Interviewer: The target is a VRR-NUC domain protein from Eubacteriales.

Target sequence: MKREGALAGVSDIFLPVARGGYHGLYIELKVKGGKLSTAQEWWLWETECQGYCSKVCFGWIEAKEVIEKYLGGGLKTNVS

Starting nanobody sequence: QVQLVESGGGLVQAGGSLRLSCAASGSISLINPVGWYRQAPGKQRELVAAINSLDETEYADSVKGRFTLSRDNAKNTVYLQMNSLKPEDTAVYYCNVYTDQLYWGQGTQVTVSS

Computed backbone of the complex, before any changes:
Amino acid sequence: MKREGALAGVSDIFLPVARGGYHGLYIELKVKGGKLSTAQEWWLWETECQGYCSKVCFGWIEAKEVIEKYLGGGLKTNVS
Amino acid sequence: QVQLVESGGGLVQAGGSLRLSCAASGSISLINPVGWYRQAPGKQRELVAAINSLDETEYADSVKGRFTLSRDNAKNTVYLQMNSLKPEDTAVYYCNVYTDQLYWGQGTQVTVSS
């Protein structure tokens, strides 16, 4: 099945490092009050379905905290 | 505490219909993207259908025209109407929702006899 929204909604940051059962980390960066587009919603959902950790972060400080938590194994998949 | 519960599975003759439900308990709203996947024994889990926050739907080619996905926000429930069922539709069906992470239900068995 082809999903055009996945290509249009690609996240801002990708960390190709496996941790916590995930294959890698995607981060969508937003300014405070920013909203996800439908393409971004599809991308986040689809990447999680494929075993990636996908997070929305409002600003660089939050993104840094998520990256550090991910690298330390603090974000764990619950997919069985 | 989030829990997704699938229901509506069962045994049905080929050509029959079933309606699956995916209901969230706790504080999770099913306004977010919700998908249905299925997995037959010995096979990889495959996408069946998905619905986004604007009620736009996507379907696997193998189910287009036979399956219809809908949402009832008042009941915090997503439905998969499965018509013209075939033996190849036999699988455990799982719903999921993405919020701050992906949540999966435990699955409901659908068995289509010839």

Designer: Every structure and every effect on binding here is computed, not measured.

Interviewer: What does changing the binder's proline 33 to valine, in CDR1, do?

Designer: It gives a predicted gain. Valine keeps proline's contacts with the target's Glu41 and Trp45 and also reaches Trp42, while the binder's Ser53 adds a backbone hydrogen bond to target Glu41. A small branched side chain seems to fit this helix face better. Val33 joins the parent sequence.

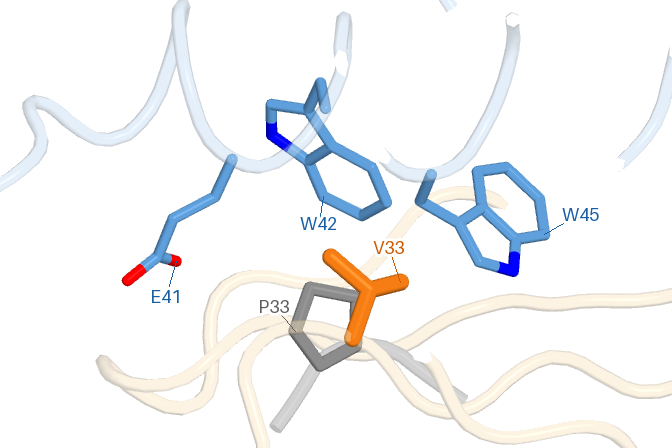
Proline 33 to valine, with the old side chain gray, the new one orange, and target Glu41, Trp42 and Trp45 blue. Only one of the repeated predictions is pictured each time, with dashes for its possible hydrogen bonds; only those that persist from model to model count as bonds in the text.

Interviewer: And tyrosine 98 to asparagine, in CDR3?

Designer: Predicted affinity falls sharply. The tyrosine lies against the target's Leu44, Trp45 and Glu48 and hydrogen-bonds to the backbone of its Ser54. The variant cannot be placed reliably, plausibly because asparagine is too short and polar to cover that patch.

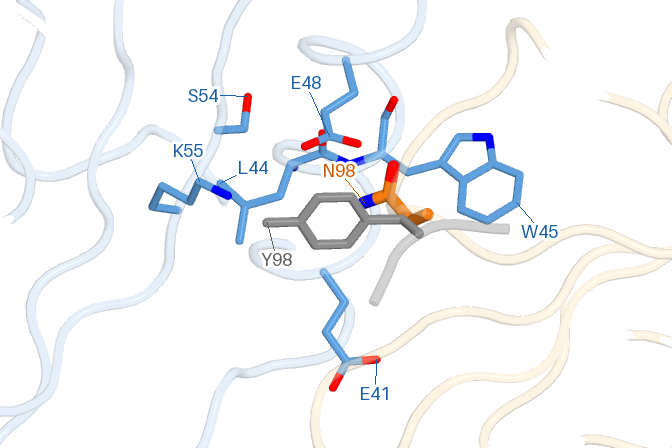
Tyrosine 98 to asparagine, near target Leu44, Trp45, Glu48 and Ser54.

Interviewer: What about leucine 102 to valine with tyrosine 103 to proline, also in CDR3?

Designer: A large predicted loss, with no dependable model of the complex. Leu102 contacts target Glu48 and Cys49, with a backbone hydrogen bond to Glu48, while Tyr103 only grazes target Asn78. Valine may lack reach, or proline may distort the backbone.

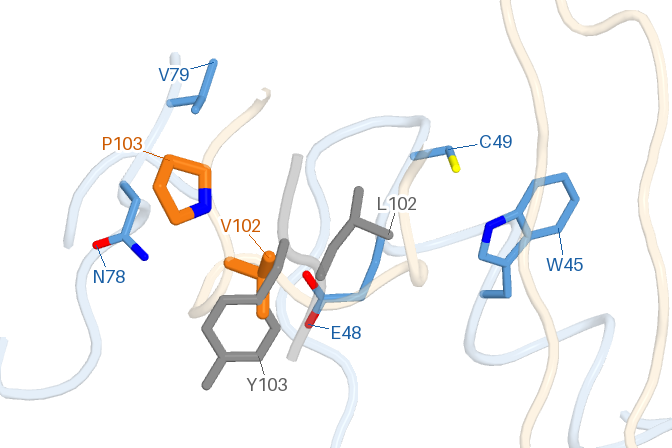
Leucine 102 to valine and tyrosine 103 to proline, overlaid on the parent's pose near target Glu48, Cys49 and Asn78.

Interviewer: How does valine 33 to arginine fare with aspartate 100 to tyrosine, in CDR3?

Designer: The calculation strongly disfavors the pair and leaves its position uncertain. Val33 nestles against the target's Trp42 and Trp45, where a long, charged arginine may not fit. Asp100 bonds through its backbone to target Lys55, and that substitution could contribute too.

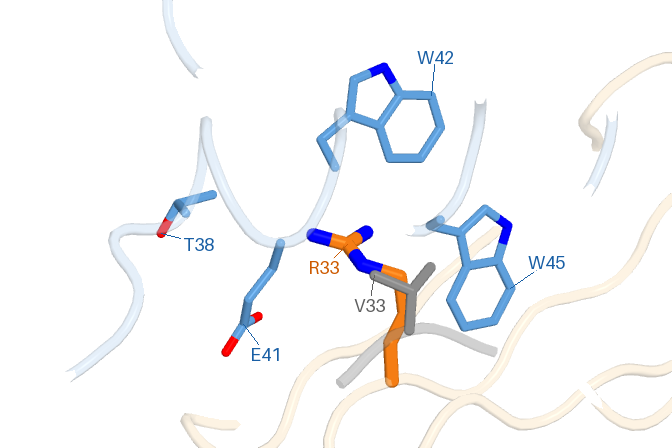
Valine 33 to arginine, beside target Glu41, Trp42 and Trp45.

Interviewer: Glycine 35 to asparagine, in CDR1?

Designer: That comes out far behind in the prediction. Gly35 just brushes target Trp45, so having no side chain may leave room for the ring. That is an inference, since the variant has no trustworthy structure.

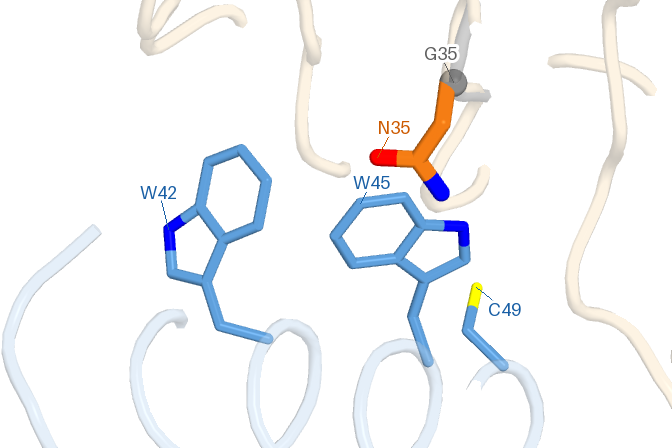
Glycine 35 to asparagine, overlaid on the parent's pose near target Trp42, Trp45 and Cys49.

Interviewer: Take alanine 50 to glutamate and serine 53 to methionine in CDR2, plus leucine 102 to tyrosine.

Designer: Predicted affinity falls steeply, and the binding arrangement is unresolved. Glutamate would put a charge where Ala50 meets target Trp42 and Trp45. Methionine lacks the hydroxyl that bonds to target Glu41, and tyrosine adds bulk near target Glu48. Any of these could be responsible.

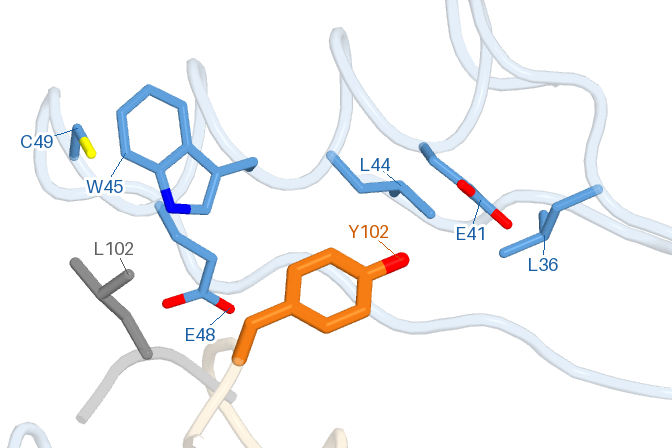
Leucine 102 to tyrosine, near target Trp45, Glu48 and Cys49.

Interviewer: What of tyrosine 98 to valine with aspartate 100 to tyrosine?

Designer: The predicted loss is large, with no clear placement on the target. Valine offers neither Tyr98's broad ring nor its hydroxyl for target Ser54, though the substitution at 100 may share the blame.

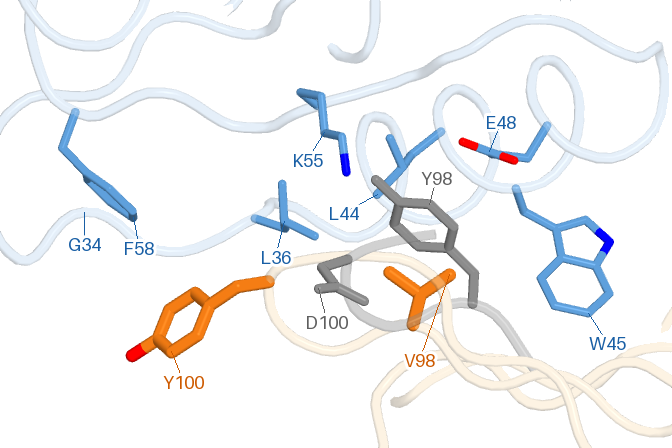
Tyrosine 98 to valine and aspartate 100 to tyrosine, near target Leu44, Trp45 and Lys55.

Interviewer: And valine 33 to glutamate, with glutamine 101 to serine in CDR3?

Designer: Heavily disfavored by the calculation. The new contacts are uncertain, but glutamate would sit beside the target's Glu41, where like charges could repel. Gln101 only skims target Glu48, Lys55 and Asn78, and its effect is not isolated.

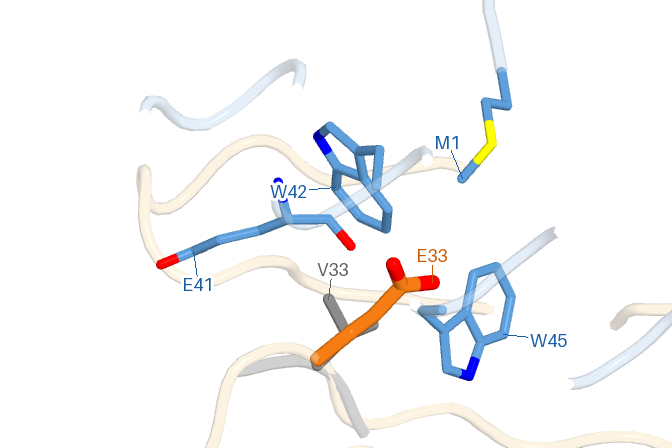
Valine 33 to glutamate, overlaid on the parent's pose beside target Glu41, Trp42 and Trp45.

Interviewer: Within CDR1, how about asparagine 32 to tryptophan and valine 33 to phenylalanine?

Designer: This variant lands far behind in the prediction, without a convincing bound structure. Both original residues rest against target Glu41, and two large rings may crowd that stretch of helix.

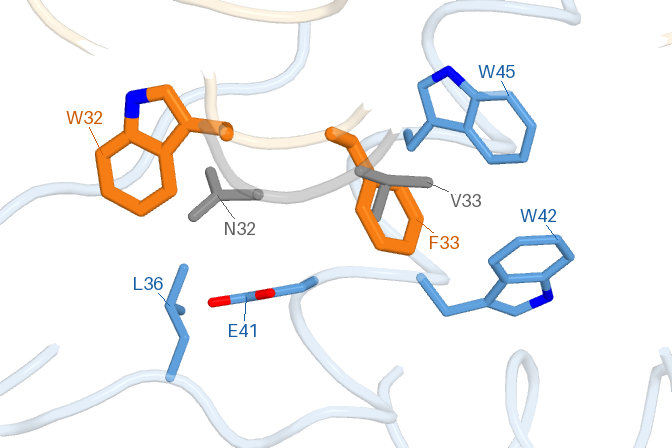
Asparagine 32 to tryptophan and valine 33 to phenylalanine, near target Glu41, Trp42 and Trp45.

Interviewer: What about asparagine 32 to threonine, with leucine 54 to phenylalanine in CDR2?

Designer: Predicted affinity rises. Thr32 keeps the contact with target Glu41. Where leucine met only the target's Thr38, phenylalanine spreads across Ser37, Thr38 and Glu41. The binder's Asn52 and Glu56 also gain hydrogen bonds to Thr38, suggesting a better-seated CDR2. Neither substitution can be credited alone, and both enter the parent sequence.

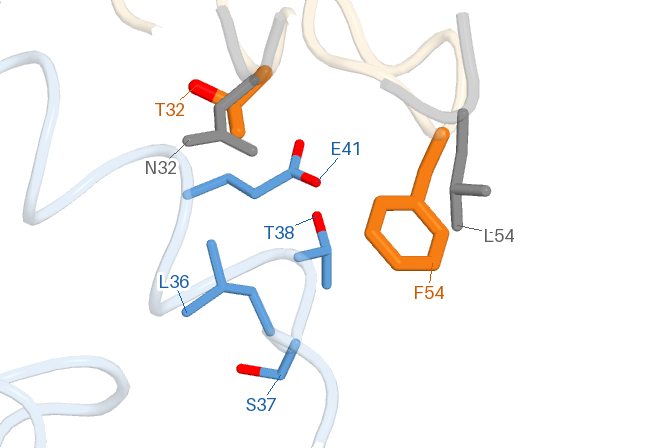
Leucine 54 to phenylalanine and asparagine 32 to threonine, by target Ser37, Thr38 and Glu41.

Interviewer: Asparagine 52 to arginine, in CDR2?

Designer: A large predicted loss. Arginine forms a salt bridge with target Glu41 but gives up the hydrogen bond to target Thr38. The binder's Ser53 loses its backbone bond to Glu41, and Phe54 loses contact with target Ser37 and Glu41. The longer side chain apparently pairs its charge at its neighbors' expense.

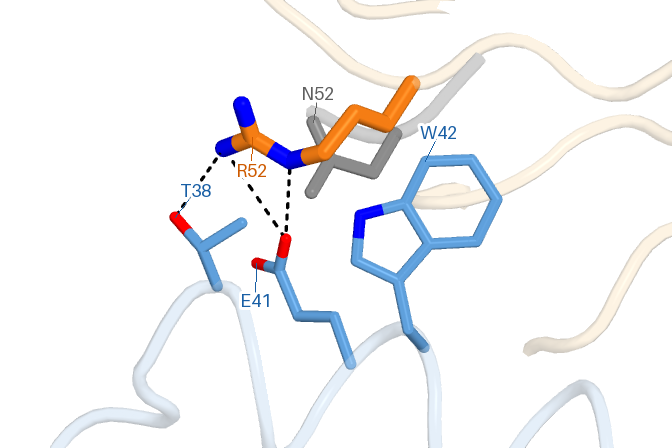
Asparagine 52 to arginine, with target Thr38, Glu41 and Trp42.

Interviewer: How does leucine 102 to tryptophan do?

Designer: It comes out far behind in the prediction. Tryptophan reaches the target's Leu44 and Trp45 and hydrogen-bonds to its Glu48 and Ser54, but leucine's backbone bond to Glu48 and contact with target Cys49 disappear. The binder's Tyr98 and Val33 lose target Trp45 and Trp42, respectively. Despite some new contacts elsewhere, the ring seems to disturb a better arrangement.

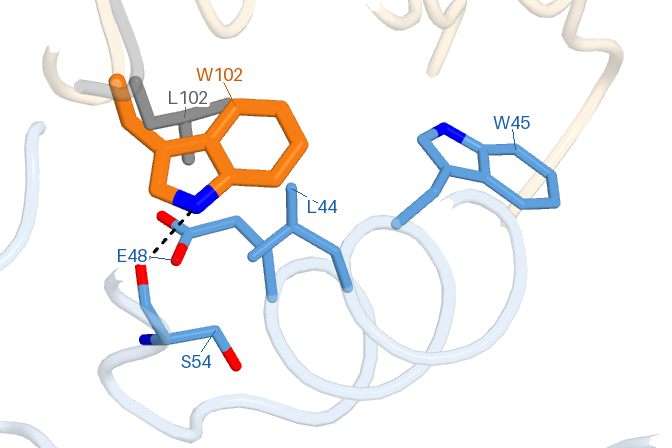
Leucine 102 to tryptophan, with the parent overlaid on the new pose near target Leu44, Trp45, Glu48 and Ser54.

Interviewer: Consider alanine 50 to methionine, phenylalanine 54 to leucine and, in CDR3, asparagine 96 to isoleucine.

Designer: The calculation strongly disfavors them and finds no reliable fit. Methionine may crowd target Trp42 and Trp45, leucine gives up phenylalanine's breadth, and isoleucine's side chain cannot replace Asn96's hydrogen bond to Trp45. Their separate effects are unknown.

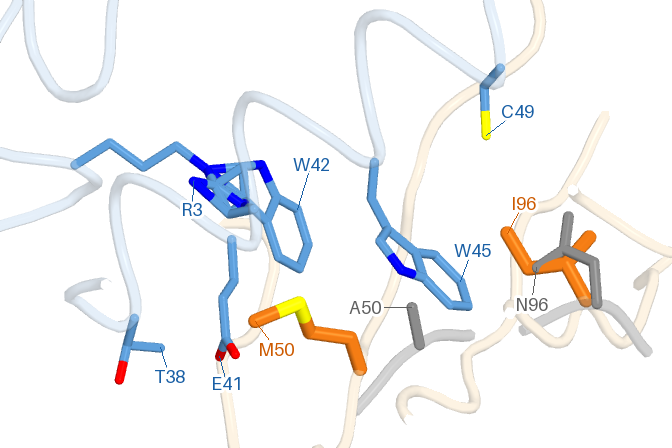
Alanine 50 to methionine and asparagine 96 to isoleucine, near target Trp42 and Trp45.

Interviewer: And glutamate 58 to asparagine, in CDR2?

Designer: Predicted affinity is essentially unchanged. Contact with target Trp42 becomes marginal, suggesting that it contributes little from this position. The parent sequence keeps Glu58.

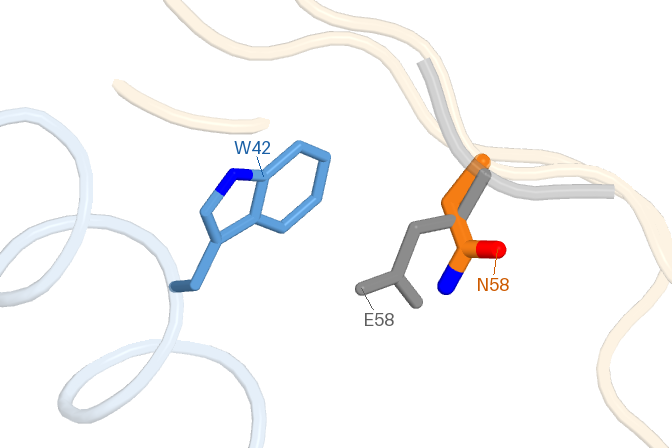
Glutamate 58 to asparagine, beside target Trp42.

Interviewer: What happens with tyrosine 98 to tryptophan?

Designer: Predicted affinity falls. Tryptophan still covers the target's Leu44, Trp45 and Glu48 and adds Val56, but the hydrogen bond to the target's Ser54 backbone is gone. An aromatic ring alone appears not to replace tyrosine.

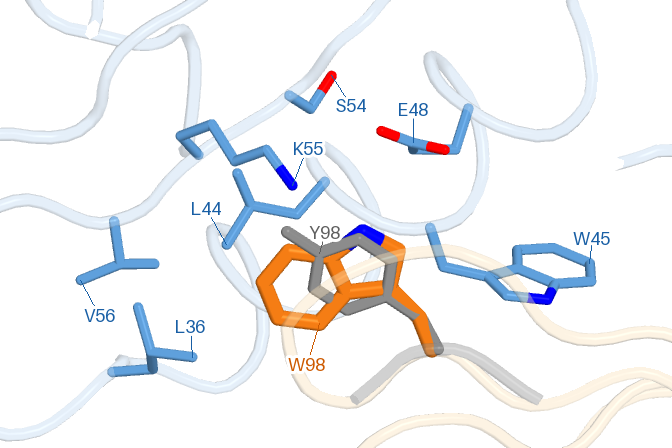
Tyrosine 98 to tryptophan, among target Leu44, Trp45, Glu48, Ser54 and Val56.

Interviewer: And tyrosine 98 to leucine with aspartate 100 to asparagine?

Designer: That brings a large predicted loss. Leucine retains the target's Leu44 and Trp45 but loses its Glu48 and Ser54, and binder Glu56 loses contact with target Trp42. Asn100 preserves the backbone bond to target Lys55, so the contacts point toward position 98 without proving it.

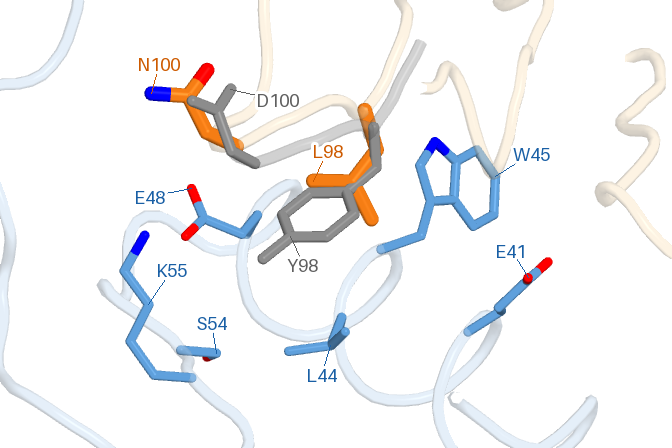
Tyrosine 98 to leucine and aspartate 100 to asparagine, near target Leu44, Trp45 and Lys55.

Interviewer: How about isoleucine 28 to threonine in CDR1, with threonine 99 to alanine and glutamine 101 to arginine in CDR3?

Designer: This variant comes out ahead in the prediction. Positions 28 and 99 make no lasting target contact before or after. Where glutamine made only glancing contacts, Arg101 hydrogen-bonds to the target's Asn78 and the backbone of its Lys76. Arginine's reach is a plausible explanation, though it is not isolated. All three pass into the parent sequence.

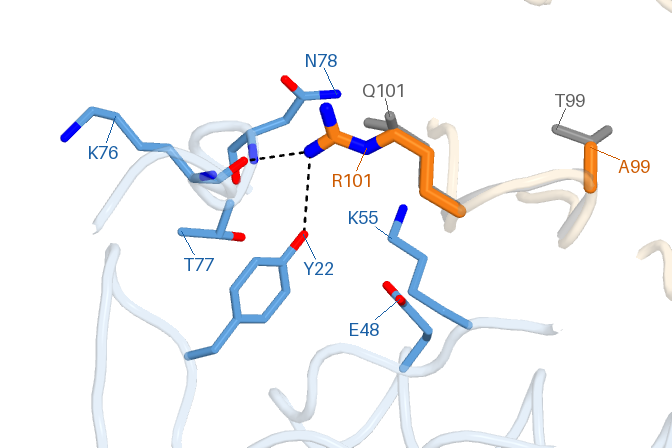
Glutamine 101 to arginine and threonine 99 to alanine, with target Lys76, Thr77 and Asn78.

Interviewer: Tyrosine 98 to threonine, with aspartate 100 to asparagine?

Designer: Predicted affinity falls a long way, and the complex cannot be modelled with confidence. Threonine has a hydroxyl, but is probably too short to cover target Trp45 and reach target Ser54. A contribution from Asn100 remains possible.

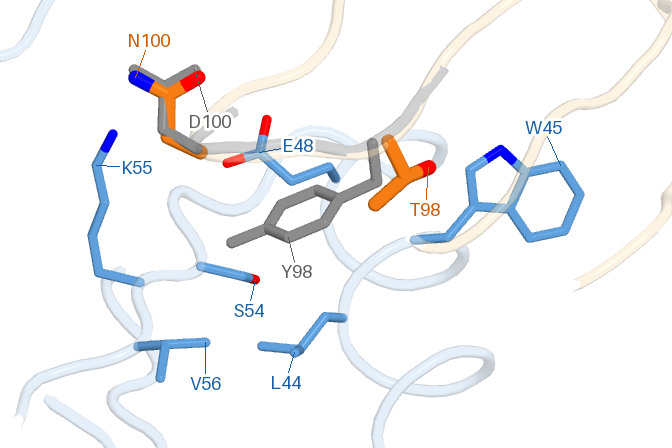
Tyrosine 98 to threonine and aspartate 100 to asparagine, overlaid on the parent's pose near target Trp45, Ser54 and Lys55.

Interviewer: What does aspartate 100 to threonine do alone?

Designer: It comes out about level in the prediction. The bond to target Lys55 survives, as it uses the binder's backbone, although Arg101 loses its bond to target Asn78. The parent sequence keeps Asp100.

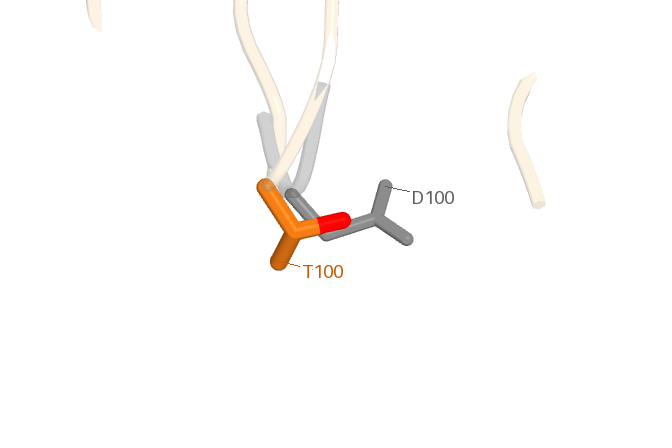
Aspartate 100 to threonine, with no target residue close enough to be drawn.

Interviewer: Which design is best overall?

Designer: The one carrying Thr28, Thr32, Val33, Phe54, Ala99 and Arg101. It shows a large predicted gain over the start, with a confidently modelled interface.

Final sequence: QVQLVESGGGLVQAGGSLRLSCAASGSTSLITVVGWYRQAPGKQRELVAAINSFDETEYADSVKGRFTLSRDNAKNTVYLQMNSLKPEDTAVYYCNVYADRLYWGQGTQVTVSS

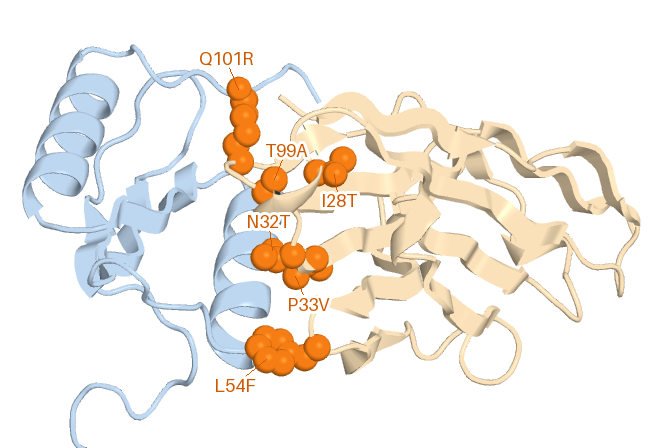
The final complex, with the target pale blue, the binder pale orange and side chains that differ from the start as orange spheres.

Interviewer: What does this target want from a binder?

Designer: The predictions favor a close fit around the target helix bearing Glu41, Trp42 and Trp45. On the binder, that means compact residues at Val33, Gly35 and Ala50, with framework Tyr37 and Leu47 against Trp45 and Asn96 hydrogen-bonding to it. In CDR2, they favor short polar side chains at 52 and 53 for target Thr38 and Glu41, alongside Phe54's ring.

In CDR3, they favor tyrosine at 98, apparently for both ring and hydroxyl, leucine at 102, and probably arginine at 101 for its reach. Binder positions 58 and 100 each tolerate a modest polar replacement.

They argue against replacing Tyr98, enlarging 35, 52 or 102, and, judging from combined substitutions, putting charge or bulk at 33 or 50. Even a new salt bridge or a larger ring can be disfavored when neighboring contacts are lost with it.